# Fitting a nanobody to the strands of a YokE-like PH domain

This site posed a mixed chemical problem: its strands offered aromatic and aliphatic side chains to bury, but close by lay glutamates, arginines and backbone groups that are costly to strip of water without a new partner. The target was a YokE-like PH domain-containing protein from Paenisporosarcina, and the binder was a 113-residue nanobody.

Target sequence: MNKEQHAMIVYTEVERKIDFYYKLQKIATHHELTITSENVTTARTKFTLNQVLDVSYRPFSSEAGILYLHTNQGVFPFNIHSNPQTFIDTFRSFK

Starting nanobody: EVQLVESGGGVVQPGGSLRLSCVASRITVRLRSVAWYRQTPGNQRDWLATISFFGDKFYADSVKGRFTVSRDNAKNTVYLQMNSLRPEDTALYYCRDFDDDYWGQGTLVTVSS

Co-folded model of the target and the binder:
């Protein structure tokens, strides 16, 4: 029986697509950023917890900001629209 | 299809400087959070620097103090200023906007003694 703590936060991604009229369309999609004792998982990548060196946050309004994953493969920004404190606290509990 | 276009590469002596540029292939695409990478033959791409939409800047330890990422919103361009270049900086350099999945052709930097 595994003990597992995890948290999840929703982030948005604006995809840029060329429609059949050759016009740029912008489509917002929602994705999950999740953390367990072993992994941090994005829509595009699964990092081991050791690969993620830090998580930081830059607010730009009362309810929106950019969450940064600092990894051995780079710093990855995530546009969030909720309070990231539980996610950050959970990450730090696994240090 | 939207691509980022890197330019400004070339041949430079050790200790020299180059400024690389990153623009979107389409004029209507506004650059947001952009990262620079480099790649040598047979190796994975190495992350170098990230500049966020709001201007936060992050650097790999290997380039801190020598490379500076910046942006000019009027030109919709992200730059990588590379100073004190060394032979080990010889690589193909790429930029990437984190909202897109596409890699450009890259721009070649050769630092030769």
């Amino acid at each position: 029986m595994n003990k597992e703590q995890h948290a999840m936060i929703v982030y948005t991604e604006v995809e840029r697509k060329i429609d059949f009229y050759y016009k740029l369309q912008k489509i917002a999609t929602h994705h999950e950023l999740t953390i367990t004792s072993e992994n941090v998982t994005t829509a595009r990548t699964k990092f081991t917890l050791n690969q993620v060196l830090d998580v930081s946050y830059r607010p730009f309004s009362s309810e929106a900001g950019i969450l940064y994953l600092h990894t051995n493969q780079g710093v990855f920004p995530f546009n969030i629209h909720s309070n990231p404190q539980t996610f950050i606290d959970t990450f730090r509990s696994f240090k | 299809e939207v691509q980022l276009v890197e330019s400004g590469g070339g041949v430079v002596q050790p200790g020299g400087s180059l400024r690389l540029s990153c623009v979107a292939s389409r004029i209507t695409v506004r650059l947001r959070s952009v990262a620079w990478y480099r790649q040598t033959p047979g190796n994975q791409r190495d992350w170098l620097a990230t500049i966020s939409f709001f201007g936060d800047k992050f650097y790999a330890d290997s380039v801190k103090g020598r490379f500076t990422v910046s942006r000019d919103n009027a030109k919709n361009t992200v730059y990588l200023q590379m100073n004190s270049l060394r032979p080990e900086d010889t690589a193909l350099y790429y930029c990437r906007d984190f909202d897109d999945d596409y890699w450009g052709q890259g721009t070649l930097v050769t630092v030769s003694s």

All structures and outcomes here were computed, so treat them as plausible predictions that no measurement has checked. Numbering runs sequentially along each chain, with no antibody scheme. At each step, a script made swaps in the incumbent, the best design so far, and only improvements were carried forward. Swapped residues are always the binder's, and the partners they touch are the target's.

## Step 1: S52A and F98Y

In CDR2, Ser52 hydrogen-bonded to target Tyr68, while CDR3's Phe98 lay against Phe76 and Pro77. Applied to the starting design, these swaps were predicted to disfavor binding.

Ala52 kept the packing without the hydrogen bond, and Tyr98 added a backbone bond to Arg44. The binder shifted and CDR1 lost packing against target Arg16, Ile18 and Leu24, which may have outweighed the gains.

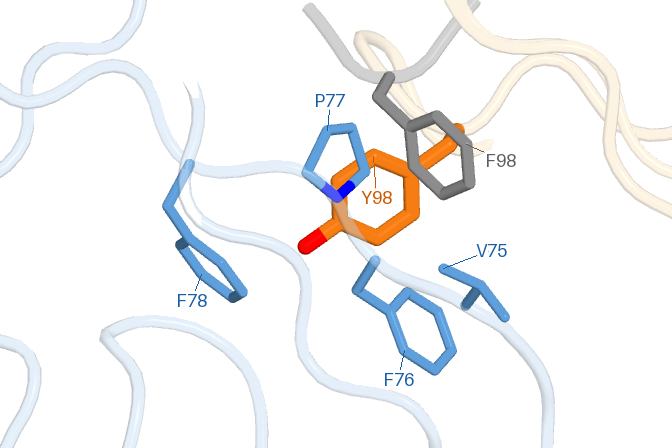
F98Y, old side chain gray and new orange, with target Val75, Phe76, Pro77 and Phe78 in blue. Throughout, dashed lines are the polar contacts of just the one model drawn; the description keeps to bonds found in a majority of the models.

## Step 2: T28S, F53Q, F54V and F98Q

CDR1's Thr28 grazed target Leu24, Phe53 had no regular partner, Phe54 covered Phe60 and Ile66, and Phe98 met Phe76 and Pro77. For this variant, predicted binding improved, making it the incumbent.

Gln53 packed against Ile66 and Pro77 and hydrogen-bonded to Asn79, while Gln98 bonded to the Val75 backbone. Val54 added Arg58 to its partners, and Ser28 sat free. The glutamine amides plausibly satisfied polar groups that phenyl rings could not.

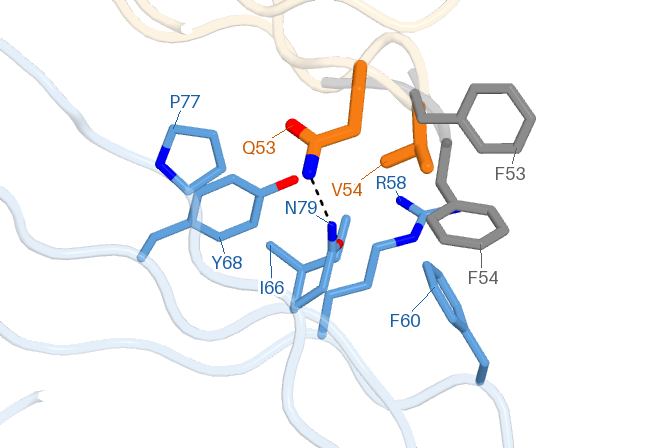
F54V and F53Q with target Arg58, Phe60, Ile66, Pro77 and Asn79.

## Step 3: S33L, Q53V, V54F and F58H

Ser33 touched target Pro77, Gln53 bonded to Asn79, Val54 met Phe60 and Ile66, and Phe58 covered Tyr68, His70 and Val75. The variant was modelled as a far worse binder than the incumbent.

No reliable complex emerged. Crowding at 33 and 54, or a more polar ring at 58, could have been responsible.

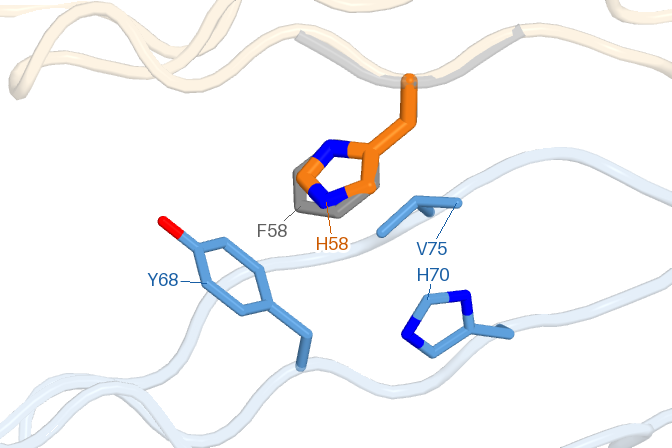
F58H overlaid on the earlier pose, with target Tyr68, His70 and Val75.

## Step 4: R30D, S33G, S52A and D99L

Arg30 by now lacked a stable partner, Ser33 touched target Pro77, Ser52 bonded to Tyr68, and Asp99 made a backbone bond to Arg44. When it came to these swaps, computed binding got better, and all four were kept.

Asp30 formed a salt bridge with Arg16, Leu99 leaned on Glu13, and Ala52 reached both Tyr68 and Pro77, which Gly33 only brushed. Binder Ser28 and Leu31 also engaged the target strand around Glu15. Charge pairing may have helped seat CDR1 there.

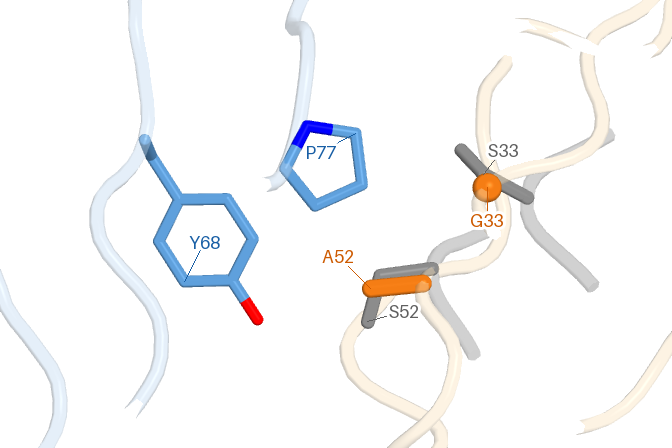
S52A and S33G with target Tyr68 and Pro77.

## Step 5: D30S, A52S, Q98Y and L99E

Asp30 paired with target Arg16, Ala52 met Tyr68 and Pro77, Gln98 bonded to Val75, and Leu99 touched Glu13. With these swaps, engagement was expected to be severely impaired.

The binder moved, Tyr98 settled on His70 and Val75, and the other three new residues found no lasting partners. Losing the salt bridge and bringing an acid toward target Glu13 were both plausible costs.

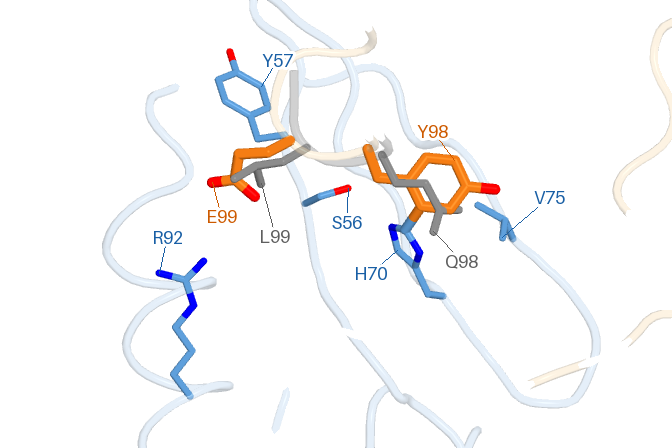
Q98Y and L99E, the old binder overlaid on the new pose, with target Tyr57, His70 and Val75.

## Step 6: G33S, Q53F, Q98F and L99D

Gly33 skimmed target Pro77, the glutamines bonded to Asn79 and Val75, and Leu99 rested on Glu13. Applied to the incumbent, the set strongly disfavored predicted binding.

Ser33 and both phenylalanines found packing, but the glutamine hydrogen bonds vanished and Asp99 sat near the like-charged Glu13. Packing apparently could not repay those losses and the repulsion.

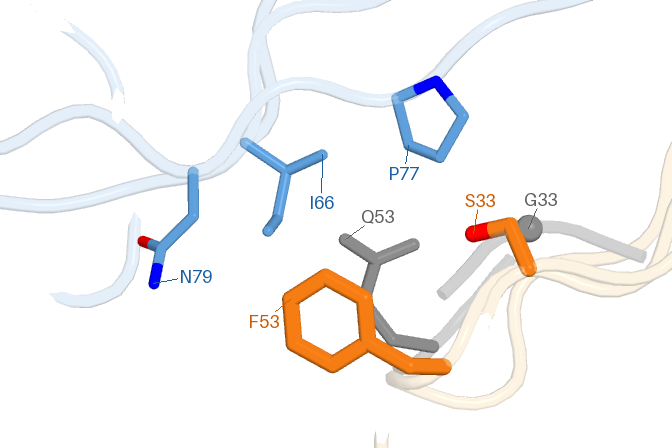
Q53F and G33S with target Ile66, Pro77 and Asn79.

## Step 7: I27W, D30N, F58L and L99Y

Ile27 grazed target Glu15, Asp30 paired with Arg16, Phe58 lay against Tyr68, His70 and Val75, and Leu99 met Glu13. For this variant, modelled binding deteriorated sharply.

Its placement was too uncertain to read contacts, though neutralizing Asp30 and removing the ring at 58 could each have hurt.

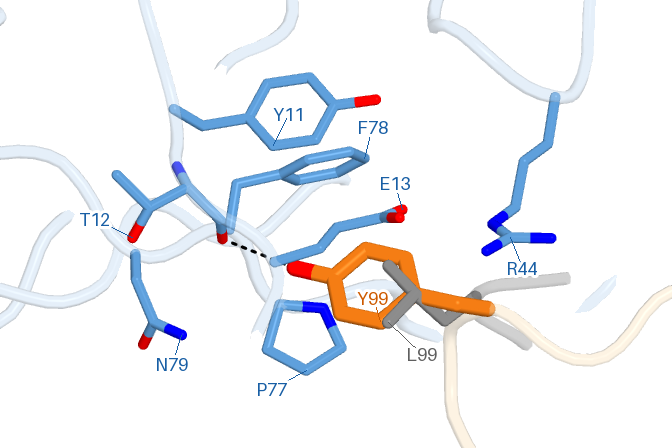
L99Y with target Tyr11, Glu13, Arg44 and Pro77.

## Step 8: S28Q, L31M, T50H and Q53T

Ser28 bonded to target Glu15 and Arg16, Leu31 lay along Val14 to Arg16, Thr50 bonded to the Val75 backbone, and Gln53 to Asn79. The variant was predicted to be a much poorer binder than the incumbent.

There was no trustworthy arrangement to inspect. Larger side chains at 28 and 50 perhaps disrupted close hydrogen bonds.

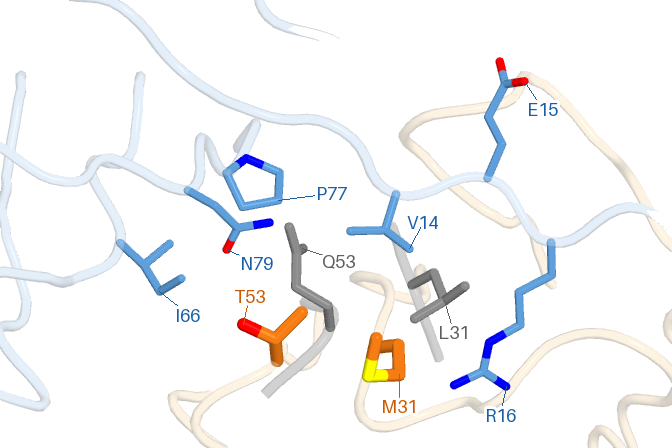
L31M and Q53T with target Val14, Glu15, Arg16, Ile66 and Asn79.

## Step 9: K57T and D100L

Lys57 in CDR2 had no consistent contact, while CDR3's Asp100 bridged to target Arg44 but sat close to Glu13. With this pair, predicted binding got better, giving a new incumbent.

Leu100 packed against Glu13, and Thr57 remained unengaged. Relieving repulsion while covering glutamate's methylene groups was probably worth more than the salt bridge, although K57T was not tested separately.

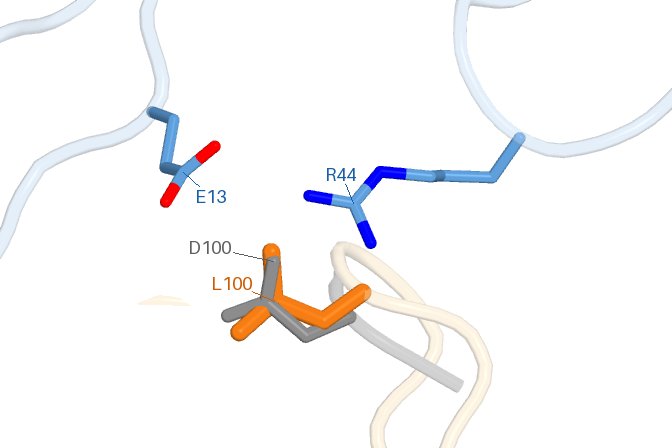
D100L with target Glu13 and Arg44.

## Step 10: V54I, D56S, L99P and L100I

Val54 touched target Arg58, Phe60 and Ile66, and Asp56 bridged to Arg58 and bonded to Tyr68. Both leucines covered Glu13, with Leu99 also reaching Tyr11. Once the binder took on these swaps, its expected engagement was badly impaired.

The complex was left unresolved. Losing the carboxylate or constraining CDR3 with proline might explain it.

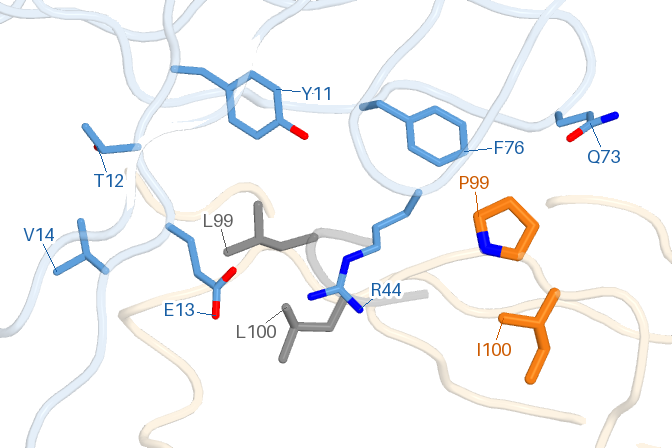
L99P and L100I overlaid on the earlier pose, with target Tyr11, Glu13 and Arg44.

## Step 11: I27T, L31F, F58Y and L99I

Ile27 brushed target Glu15, Leu31 spanned Val14 to Arg16, Phe58 covered the Tyr68 patch, and Leu99 met Tyr11 and Glu13. Applied to the incumbent, these swaps heavily disfavored computed binding.

Thr27 stayed peripheral, Tyr58 kept the same partners, and Ile99 traded Tyr11 for Pro77. Phe31 reached Lys26 but left Glu15, as did binder Ser28 and Arg32, suggesting that the ring displaced CDR1.

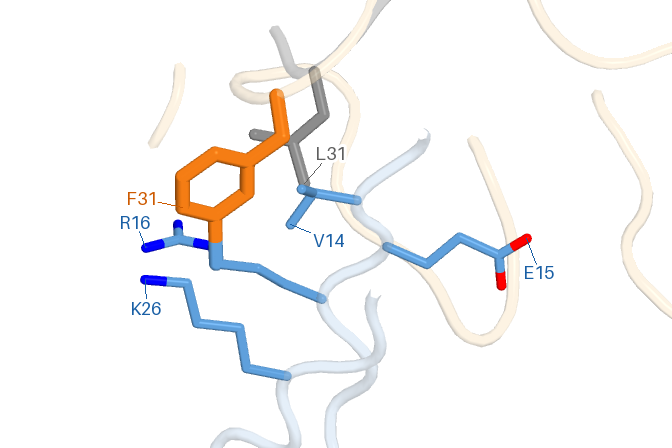
L31F with target Val14, Glu15, Arg16 and Lys26.

## Step 12: L31I and D101I

Leu31 rested along target Val14 to Arg16, whereas Asp101 scarcely reached Arg44 and Thr45. For this variant, predicted binding deteriorated greatly.

Neither isoleucine held a contact, and binder Ser28 and Thr50 lost their hydrogen bonds. Branching nearer the backbone at 31 may have spoiled the fit, though D101I could share the blame.

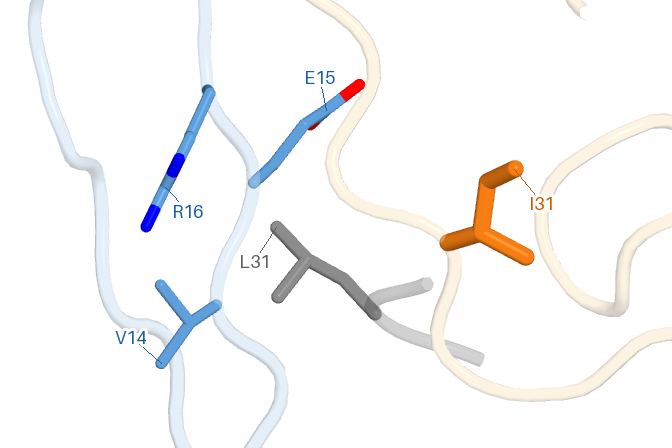
L31I with target Val14, Glu15 and Arg16.

## Step 13: G33P, F58Y, L99W and D101G

Gly33 skimmed target Pro77 and Asp101 skimmed Arg44, while Phe58 covered the Tyr68 patch and Leu99 met Tyr11 and Glu13. The variant was modelled as a worse binder than the incumbent.

Pro33 packed against Pro77, Tyr58 kept its neighbors, Trp99 bonded to the Pro77 backbone, and Gly101 sat free. However, binder Val54, Arg96 and Leu100 each lost packing, so accommodating the bulk possibly cost more than it gained.

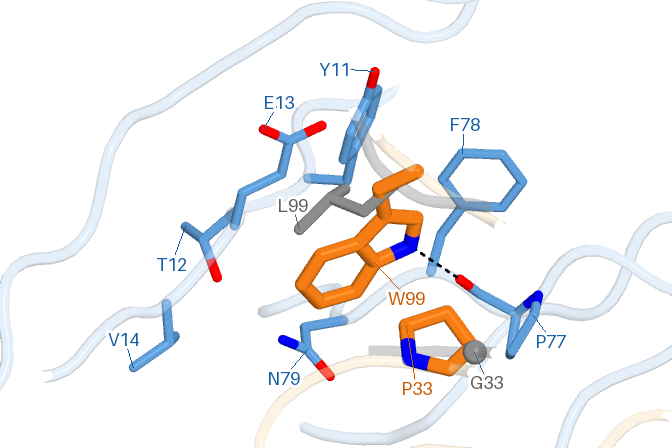
L99W and G33P with target Tyr11, Glu13, Pro77 and Asn79.

## Step 14: S28N, L31K, T50A and Q53L

Ser28, Thr50 and Gln53 hydrogen-bonded to target Glu15, Val75 and Asn79 respectively, and Leu31 lay along Val14 to Arg16. Here, computed binding got far worse.

The binder could not be placed reliably. Alanine and leucine cannot form side-chain hydrogen bonds, which may have contributed.

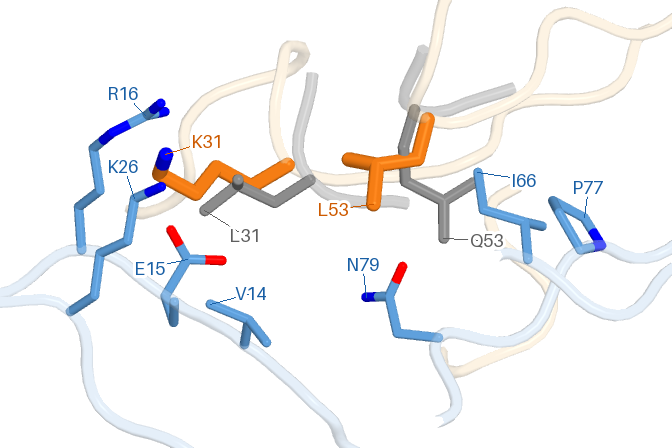
Q53L and L31K overlaid on the earlier pose, with target Glu15, Arg16, Lys26 and Asn79.

## Step 15: L31Y, Q53E, R96G and L100A

Leu31 touched target Val14 to Arg16, Gln53 bonded to Asn79, Arg96 leaned on Phe76, and Leu100 on Glu13. With these swaps, engagement was expected to be greatly impaired.

Tyr31 bonded to the Val14 and Glu15 backbone, but Glu53 hardly reached Asn79, and Gly96 and Ala100 lost contact. Binder Ser28 and Thr50 also lost hydrogen bonds, so the damage was probably distributed.

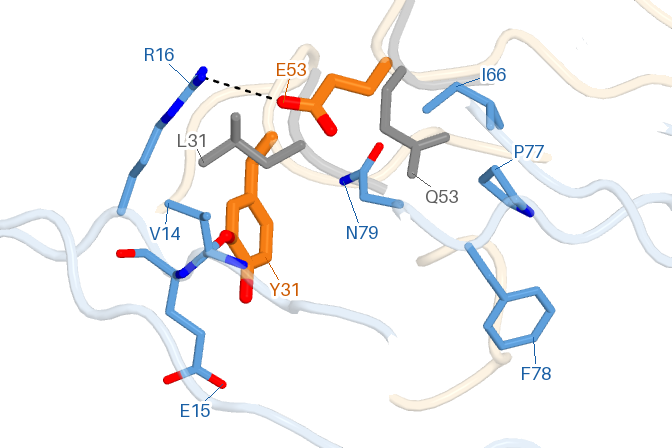
L31Y and Q53E with target Val14, Glu15, Arg16 and Asn79.

## Step 16: Q53T and Q98M

Gln53 bonded to target Asn79, and Gln98 to the Val75 backbone. Applied to the incumbent, the pair was predicted to be roughly binding-neutral and was not kept.

Both bonds disappeared, and Thr53 only grazed Ile66 and Asn79. Met98 still packed against Phe76, and binder Thr50 gained packing with target Val75, which perhaps compensated.

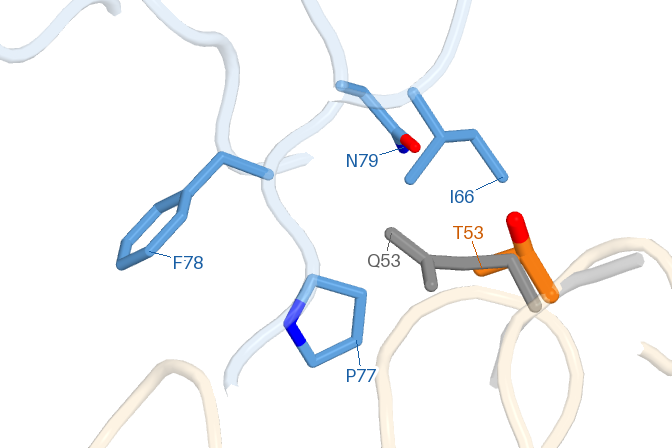
Q53T with target Ile66, Pro77 and Asn79.

## Step 17: D56T and F58W

Asp56 held target Arg58 and Tyr68, while binder Phe58 covered Tyr68, His70 and Val75. For this variant, modelled binding deteriorated steeply.

No dependable geometry resulted. Removing the charge and enlarging the ring plausibly disturbed both partners of target Tyr68 at once.

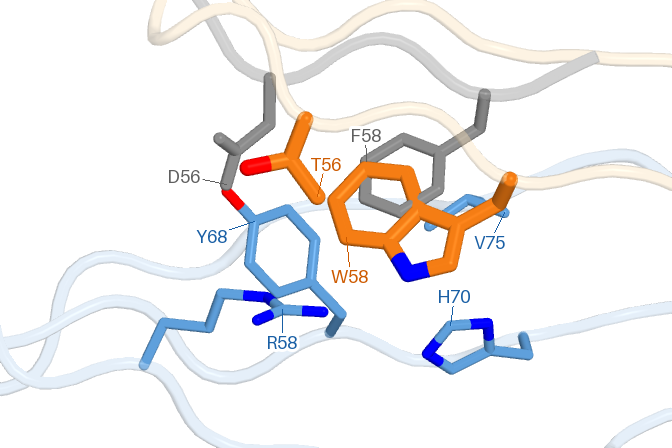
F58W and D56T with target Arg58, Tyr68, His70 and Val75.

## Step 18: D30S, Q53L, V54F and L100D

Asp30 paired with target Arg16, Gln53 bonded to Asn79, Val54 sat against the Phe60 patch, and Leu100 covered Glu13. The variant was predicted to be a far weaker binder than the incumbent.

Its contacts could not be established, but a lost salt bridge and renewed repulsion near target Glu13 were reasonable suspects.

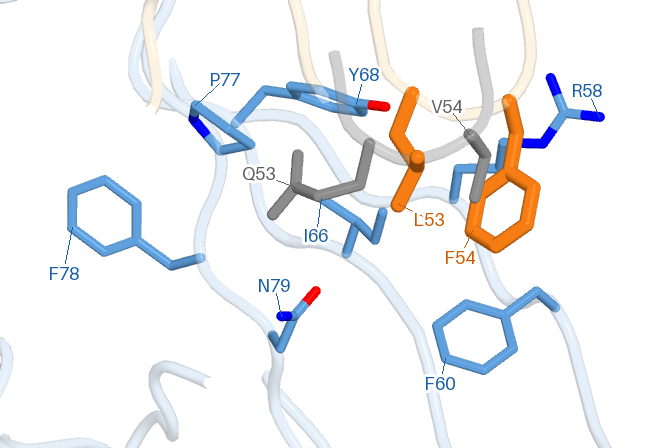
V54F and Q53L with target Arg58, Phe60, Ile66 and Asn79.

## Step 19: I27R, S28Y, Q53I and Q98V

Ile27 brushed target Glu15, Ser28 bonded to it, and the glutamines bonded to Asn79 and Val75. When it came to this set, computed binding got much worse.

Arg27 and Ile53 were unengaged, Tyr28 grazed Arg16, and Val98 touched Pro77. Binder Thr50 also lost its bond to target Val75, so too many polar anchors probably went together.

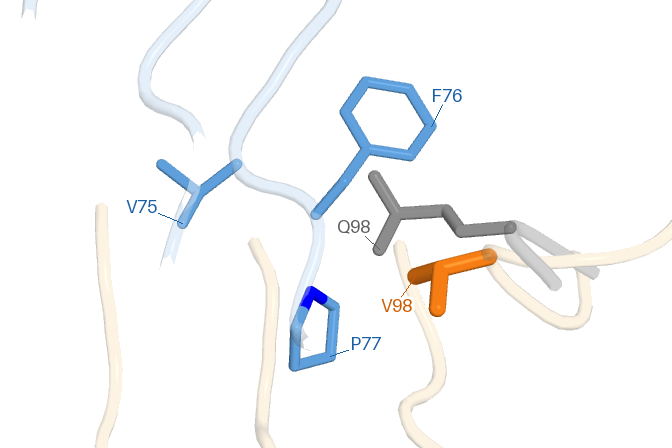
Q98V with target Val75, Phe76 and Pro77.

## What this target wants from a binder

The best design came from step 9 and was predicted to bind far better than the start. It carried T28S, R30D, S33G, S52A, F53Q, F54V, K57T, F98Q, D99L and D100L.

Final nanobody: EVQLVESGGGVVQPGGSLRLSCVASRISVDLRGVAWYRQTPGNQRDWLATIAQVGDTFYADSVKGRFTVSRDNAKNTVYLQMNSLRPEDTALYYCRDQLLDYWGQGTLVTVSS

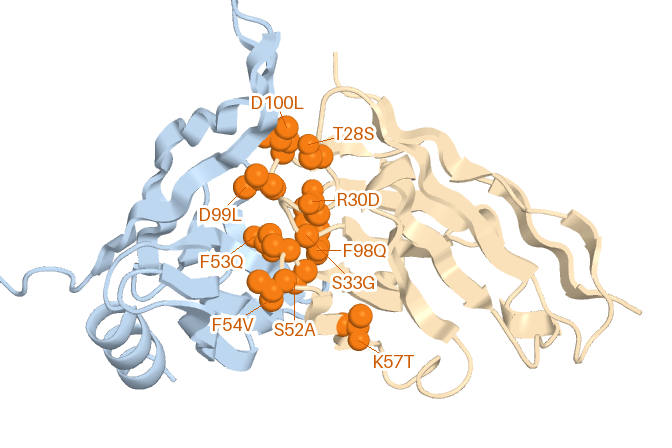
The final complex, target pale blue and binder pale orange, with side chains changed from the start as orange spheres.

Every step combined swaps, so preferences at single positions remain inferences. In CDR1, the predictions favored a small hydroxyl at 28 and Arg32 for target Glu15, an acid at 30 for target Arg16, and leucine at 31 along that strand.

In CDR2, they favored Thr50 bonding to the target's Val75 backbone, compact Ala52 and Val54, an acid at 56 facing target Arg58, and phenylalanine at 58. Binder framework residues Tyr37 and Trp47 added contacts around target Gln73. In CDR3, leucines at 99 and 100 suited the surface around target Glu13. Glutamines at 53 and 98 supplied hydrogen bonds, though threonine and methionine together did about as well.

The predictions argued against acids near target Glu13, extra bulk at binder positions 28 and 54, replacing Leu31 or Phe58 even conservatively, and giving up the salt bridges at 30 and 56.